# Mutations in a nanobody designed against a HigA antidote protein

The target is a HigA family addiction module antidote protein from Alphaproteobacteria.

Target sequence: MSMAKPSRPGEMIKNMLDELEITVTAAAKALKVARQTLNNLLNNEGASISPEMALRLEVVLGSTAGNWLRMQANYDEFSIRKNAGKIQKGLKKIDSEAA

Starting nanobody, numbered sequentially along the chain: EVQLVESGGGLVQPGGSLRLSCAASGRTDSIRMMAWFRQAPGQEREFVAGIITKFGISLYADSVRGRFTNSRDNSKNTLYLQMNSLRAEDTAVYYCAALVKRGRINDNLLEAFAYWGQGTLVTVSS

This is the structural model for those sequences.
């Protein structure tokens, strides 16, 4: 049971690079992406990982592609819950017997 | 100031399993990553599997992903490598290694490992 804000994948990657003392340039080279692409992922809170990036991360930084994608999904859900009232307003459960 | 001792090597048939252990002692609180490397005769030492201790995240070489599983016990002093579906090409001396904070980043993570065990031999032979 957790009430805490889930980590954004870009933030987790940044923390891992800092812990291992790997530069953004070296990480981008290992991931075979442009440095600018990686830097955007690390620093832009709107940036998300793709399935392809998740597979690259699995090889280069570890975990599994699935775990990276689940981290992204958890973050997205937490973020959108702030707007649940507006988005869900007026929506109704489908009633199969409404005839 | 970190000592690493491997155990669990041996002779096994193809398709078999083996579990390696690496006991760490000394300044173990300084370890940032623990890893397994291996070296076959006439080959360079290669990365097999590792765990980033702060995050508990495992990494694997492509050649072992899905077959080998890295883990640590609750005390954080022992690293295990469960090796399943073993193949002849897995034959090597397996080394435990530890990365501790040294200040400077280089381009080759392998060169950052300061402490090494003596190795344990794994032979996969039909």
């Amino acid at each position: 049971m957790s009430m805490a804000k889930p980590s954004r994948p870009g933030e987790m990657i940044k923390n891992m690079l800092d812990e291992l003392e790997i530069t953004v340039t070296a990480a981008a080279k290992a991931l075979k992406v442009a440095r600018q692409t990686l830097n955007n992922l690390l620093n832009n809170e709107g940036a998300s990982i793709s399935p392809e990036m998740a597979l690259r991360l699995e090889v280069v930084l570890g975990s599994t592609a699935g775990n990276w994608l689940r981290m992204q999904a958890n973050y997205d859900e937490f973020s959108i819950r702030k707007n649940a009232g507006k988005i869900q307003k007026g929506l109704k459960k489908i009633d199969s017997e409404a005839a | 100031e970190v000592q690493l001792v491997e155990s669990g090597g041996g002779l096994v048939q193809p398709g078999g399993s083996l579990r390696l252990s690496c006991a760490a002692s000394g300044r173990t609180d300084s370890i940032r990553m623990m890893a397994w490397f291996r070296q076959a005769p006439g080959q360079e030492r290669e990365f097999v599997a590792g765990i980033i201790t702060k995050f508990g995240i495992s990494l694997y070489a492509d050649s072992v992903r899905g077959r080998f599983t890295n883990s640590r016990d609750n005390s954080k002093n022992t690293l295990y490598l469960q090796m399943n579906s073993l193949r002849a090409e897995d034959t090597a001396v397996y080394y435990c290694a530890a990365l501790v904070k040294r200040g400077r980043i280089n381009d080759n993570l392998l060169e950052a490992f300061a402490y090494w065990g003596q190795g344990t031999l794994v032979t996969v032979s039909s």

All structures and mutation effects described here come from computational prediction and have not been measured.

(1) The first mutant carries L59Y in CDR2. The starting design, which serves as the baseline, has no reliable placement on the target, so L59 has no assignable contacts. With L59Y, the nanobody is predicted to bind more loosely. Its placement remains uncertain, leaving no structural explanation, and the baseline stands.

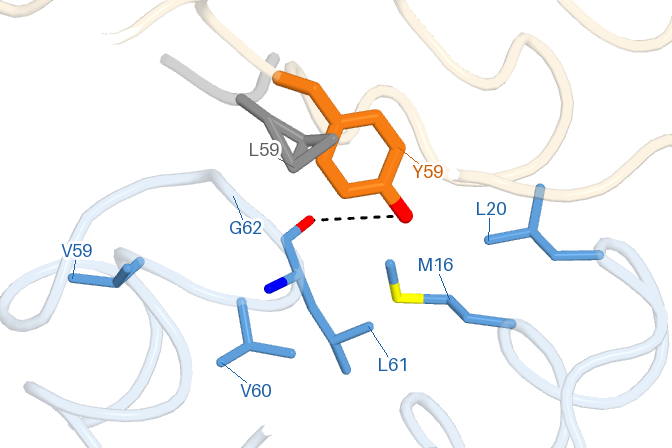
L59Y near target M16, L20, V59, V60, L61 and G62, with the old side chain in gray, the new one in orange and target residues in blue. Dashes in these pictures mark polar contacts in a single prediction; the text goes by what most predictions agree on, which may be fewer bonds.

(2) N106V replaces a polar CDR3 residue, also without assignable contacts, with a branched hydrophobic one. After this mutation, predicted affinity is far higher. The nanobody now adopts a defined pose, with a main-chain hydrogen bond between V106 and target E21. Asparagine has the same backbone groups, so valine may help through its preference for an extended conformation suited to such pairing. This mutant becomes the baseline.

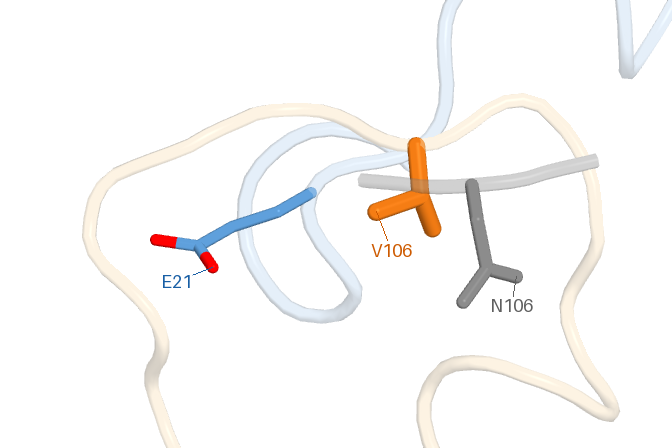
N106V beside target E21.

(3) S58G removes the side chain of a CDR2 residue whose backbone hydrogen-bonds to that of target S63. When it is introduced, predicted affinity falls. The bond survives, so the contacts do not explain the loss, although glycine may make the segment too flexible. Serine is retained.

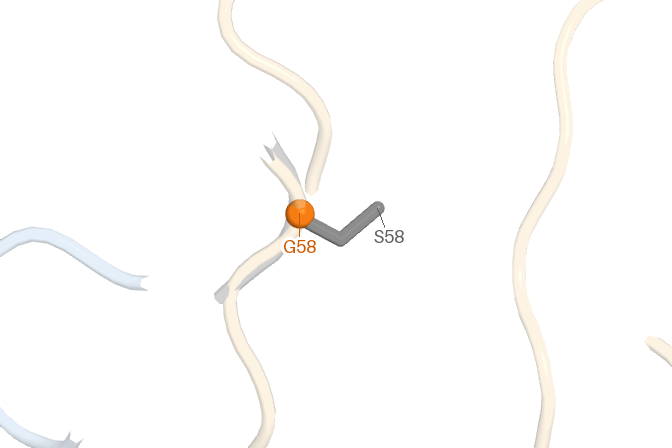
S58G, with no target residue near enough to be drawn.

(4) I57Y enlarges a CDR2 side chain that rests against target M16, G62 and S63. The predicted result is, in short, much worse. The mutant has no dependable pose, which suggests that this site against the target backbone accommodates isoleucine but not a long, polar-tipped ring. The baseline is unchanged.

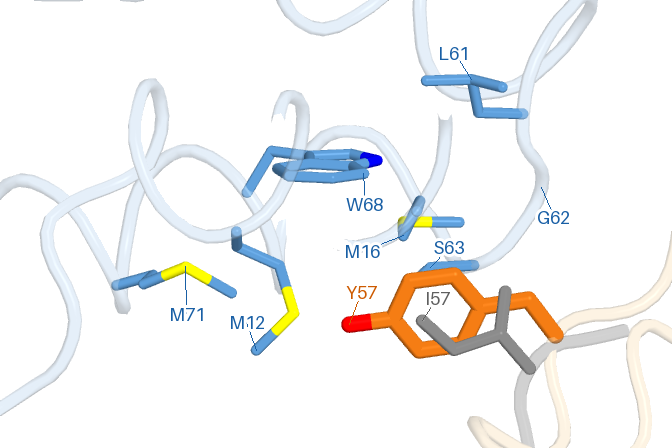
I57Y among target M12, M16, L61, G62, S63, W68 and M71.

(5) G103A adds a methyl group in CDR3, where the glycine backbone hydrogen-bonds to target E21. Relative to the baseline, the mutant is predicted to be a poorer binder. A103 makes no persistent contact, although framework R65 gains one with target V59. The loop probably needs the conformational freedom of glycine to present its backbone to E21, and G103 is kept.

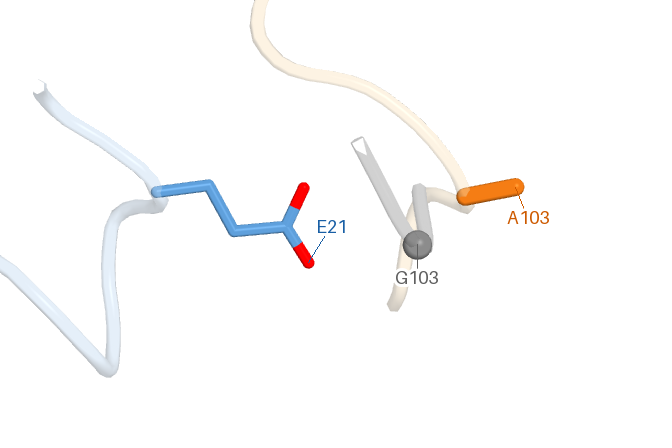
G103A beside target E21.

(6) F55L+S58G+R102K alters both CDR2 and CDR3. In the baseline, F55 lies against target M12, N15, M16 and E19, and S58 pairs with target S63. R102 forms a salt bridge with target E21 and hydrogen-bonds to the backbone of target L20 and E21. This mutant is predicted to bind far more loosely and is discarded. It cannot be placed reliably. Losing the aromatic ring and the guanidinium group may compound the cost of S58G, but their shares cannot be separated.

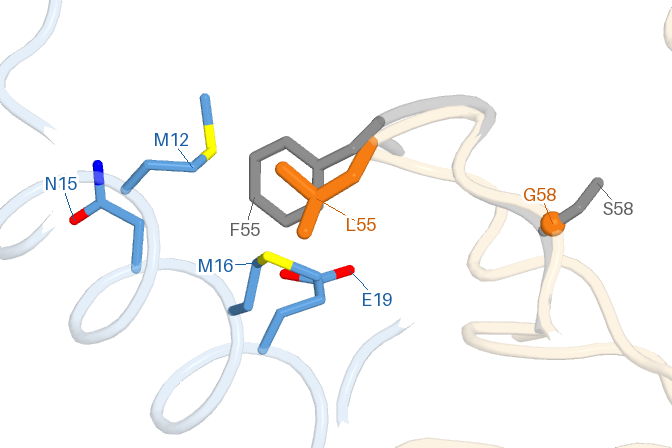
F55L and S58G, superimposed on the baseline pose, with target M12, N15, M16 and E19.

(7) R32Y replaces a CDR1 arginine that lies against target E19 and forms a salt bridge with it. After the mutation, computed affinity is far lower, and no clear binding mode remains. Tyrosine cannot supply the positive charge that complements this glutamate, and its rigid ring may also fit poorly. Arginine stays.

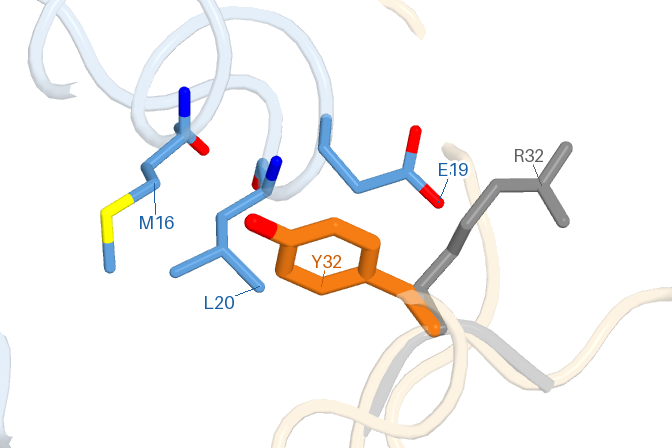
R32Y, superimposed on the baseline pose, with target M16, E19 and L20.

(8) L109F changes a CDR3 leucine in hydrophobic contact with target I22. When phenylalanine takes its place, expected affinity falls. Although larger, the ring only grazes I22, suggesting that shape matters more here than hydrophobic bulk. The mutation is not carried forward.

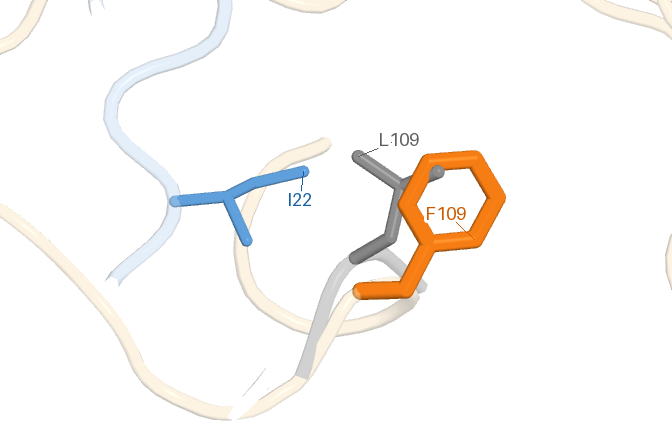
L109F beside target I22.

(9) R32A+G103S+L109N changes the residues that engage target E19, E21 and I22, respectively. In brief, the prediction is much worse, and the baseline stands. The mutant has no settled pose. Loss of a charge pair, restriction of the loop and a polar group facing an isoleucine could each contribute.

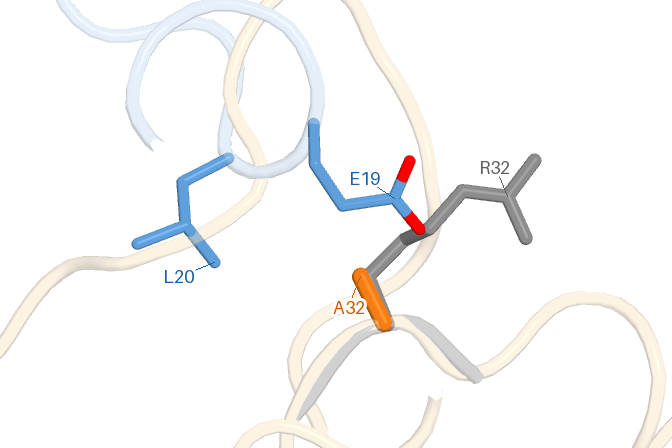
R32A, superimposed on the baseline pose, with target E19 and L20.

(10) S58T+G103R enlarges two residues whose backbones hydrogen-bond to target S63 and E21, respectively. Compared with the baseline, the mutant is modelled as a far poorer binder and is dropped. T58 keeps its bond, but R103 only brushes E21, and nearby I105 loses its packing against target E21 and I22. This points to a disturbed CDR3 loop, consistent with G103A, although a cost from threonine cannot be excluded.

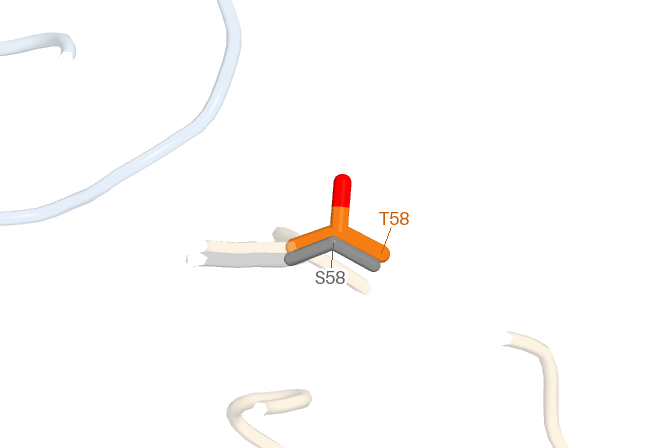
S58T, with no target residue within drawing range.

(11) F55G+I105Q+V106P affects the ring that covers the target helix from M12 to E19, an isoleucine lying along target E21, I22 and T23, and the valine paired with target E21. The mutant is expected to bind much more loosely and is set aside. No reliable pose emerges. Proline lacks the amide hydrogen used in backbone pairing, and the other mutations remove hydrophobic surface, so any of them may be responsible.

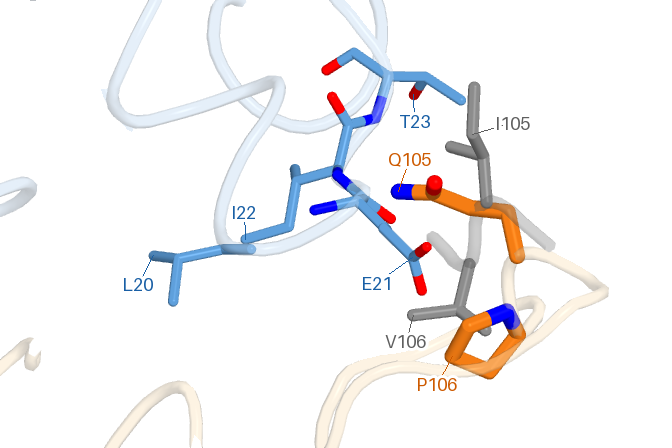
I105Q and V106P, superimposed on the baseline pose, with target L20, E21, I22 and T23.

(12) R104Y+I105P replaces an arginine that only skims target E21 and the isoleucine that contacts target E21, I22 and T23. After these mutations, predicted affinity is higher. Y104 remains marginal, and P105 rests on T23 alone. However, V106 gains a main-chain hydrogen bond with T23, and framework R65 now contacts target E58. Proline may hold the loop in a shape that extends the backbone pairing, though neither mutation is tested alone. Both enter the baseline.

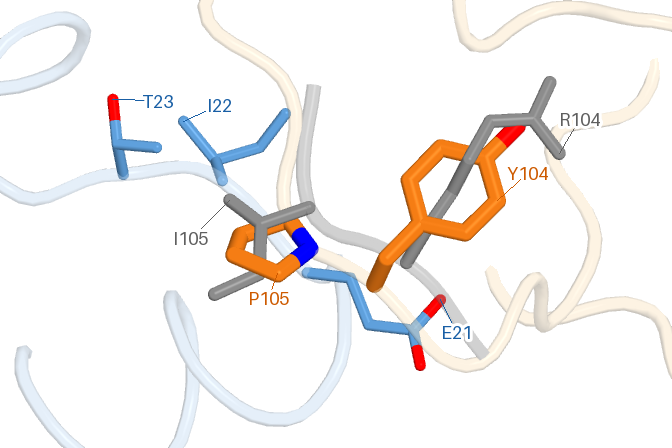
R104Y and I105P with target E21, I22 and T23.

(13) I52T+V100M+Y104R changes a CDR2 residue packed against target L20 and two CDR3 residues that scarcely reach target E21. When these are introduced, computed affinity falls sharply, and the pose becomes uncertain. A smaller, polar threonine plausibly suits L20 less well, but the longer methionine or the return to arginine may also matter. None is retained.

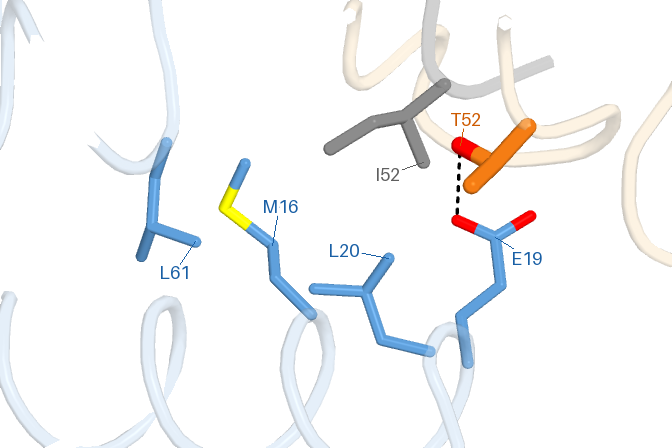
I52T with target M16, E19, L20 and L61.

(14) R32N+L59V+Y104H alters the salt-bridge partner of target E19, a leucine resting on target L61 and G62, and the tyrosine at the edge of target E21. In a word, the prediction is worse. N32 still contacts E19 and hydrogen-bonds to its backbone, while V59 and H104 keep their predecessors' partners. The missing salt bridge is the likeliest cause, in line with R32Y, though it is not isolated here. The baseline holds.

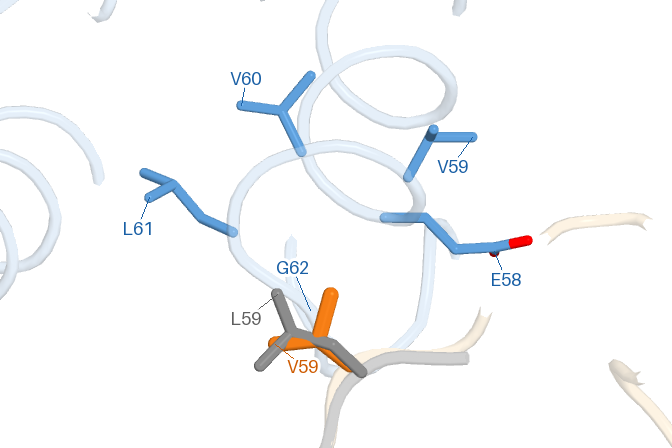
L59V with target E58, V59, V60, L61 and G62.

(15) T53I+L99I+N108D changes T53 and N108, which have no persistent target contact, and L99, which packs against target L20. Relative to the baseline, the mutant is predicted to be a better binder. I53 still makes no stable contact, I99 only grazes L20, and D108 just reaches target A26. P105 gains contact with target E21, while R102 loses its salt bridge to that residue but keeps its hydrogen bonds. These shifts do not readily explain the gain. All three mutations join the baseline.

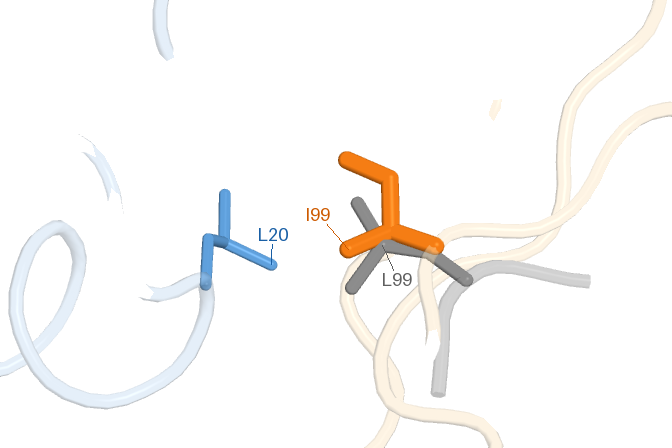
L99I beside target L20.

(16) F55I+S58T+R102K replaces the ring on target M12, N15, M16 and E19, the serine paired with target S63, and the arginine bonded to the backbone of target L20 and E21. The mutant is predicted to bind far more loosely and is rejected. I55 reaches only M16 and E19, and T58 loses its bond. I57 also separates from target G62 and S63, and R65 no longer packs against target E58. K102 forms a salt bridge with E21 but lacks the bonds to the target backbone. New packing of I99 on target L20 and P105 on target I22 apparently cannot offset these losses.

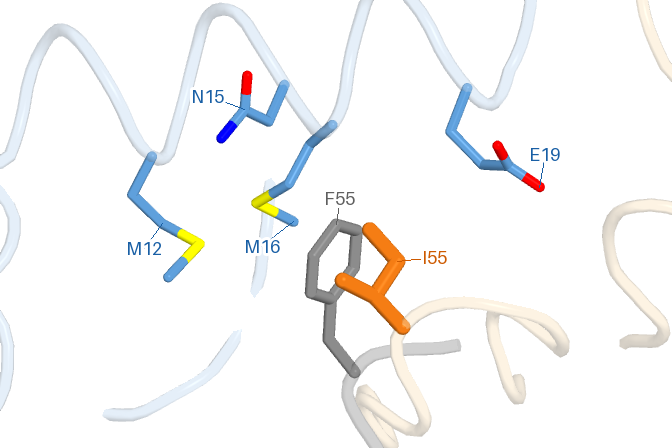
F55I with target M12, N15, M16 and E19.

(17) I52L+V106F changes the isoleucine on target L20 and the valine whose backbone pairs with target E21 and T23. After these mutations, modelled affinity is far lower. L52 adds contact with target M16 and F106 keeps the pairing, but R102 loses its packing on E21 and its bonds to the backbone of L20 and E21. Either new side chain may displace this arginine, so intact local contacts can conceal a cost elsewhere. The baseline is kept.

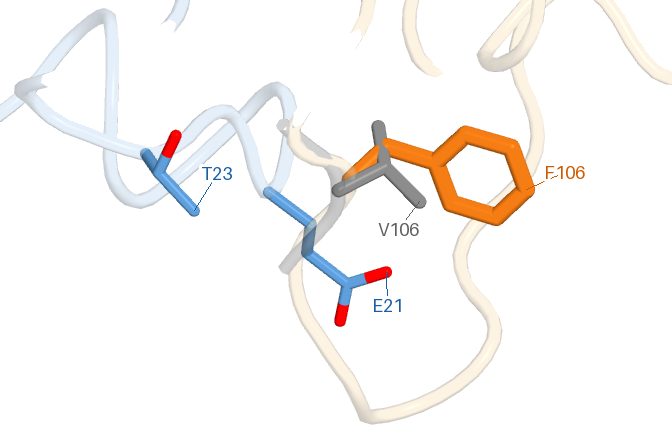
V106F with target E21 and T23.

The best design overall is mutant 15, which carries T53I+L99I+R104Y+I105P+N106V+N108D. It has a well-defined modelled interface and is predicted to bind far better than the starting nanobody.

Final sequence: EVQLVESGGGLVQPGGSLRLSCAASGRTDSIRMMAWFRQAPGQEREFVAGIIIKFGISLYADSVRGRFTNSRDNSKNTLYLQMNSLRAEDTAVYYCAAIVKRGYPVDDLLEAFAYWGQGTLVTVSS

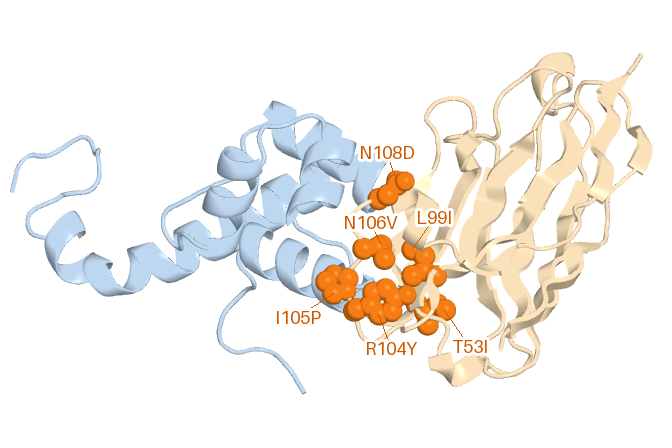
The final complex, with the target in pale blue, the nanobody in pale orange and side chains that differ from the start as orange spheres.

The predictions favor a binder that pairs its CDR3 backbone with the target loop from E21 to T23. Valine at nanobody position 106 is the only substitution shown to help on its own. Glycine at 103 and arginine at 102 support this region, with the arginine's bonds to the target backbone appearing more important than its salt bridge. Around them, K101 pairs with target E21, D107 hydrogen-bonds to target T23 and L109 covers target I22. Y104 with P105, and I53 with I99 and D108, are supported only as groups.

On the adjoining target helix, the favored binder offers an aromatic F55 across M12 to E19, a positive R32 opposite E19, and hydrophobic M33 and I52 against L20. Aliphatic I57 and L59 and the backbone of S58 engage target L61 to S63, while framework R65 pairs with target E58.

The predictions disfavor aromatic rings at nanobody positions 57 and 109, glycine at 58, a side chain at 103 and loss of the charge at 32. On the weaker evidence of combined mutations, they also argue against smaller residues at 55, threonine at 58, lysine at 102, replacement of I52, and proline or phenylalanine at 106.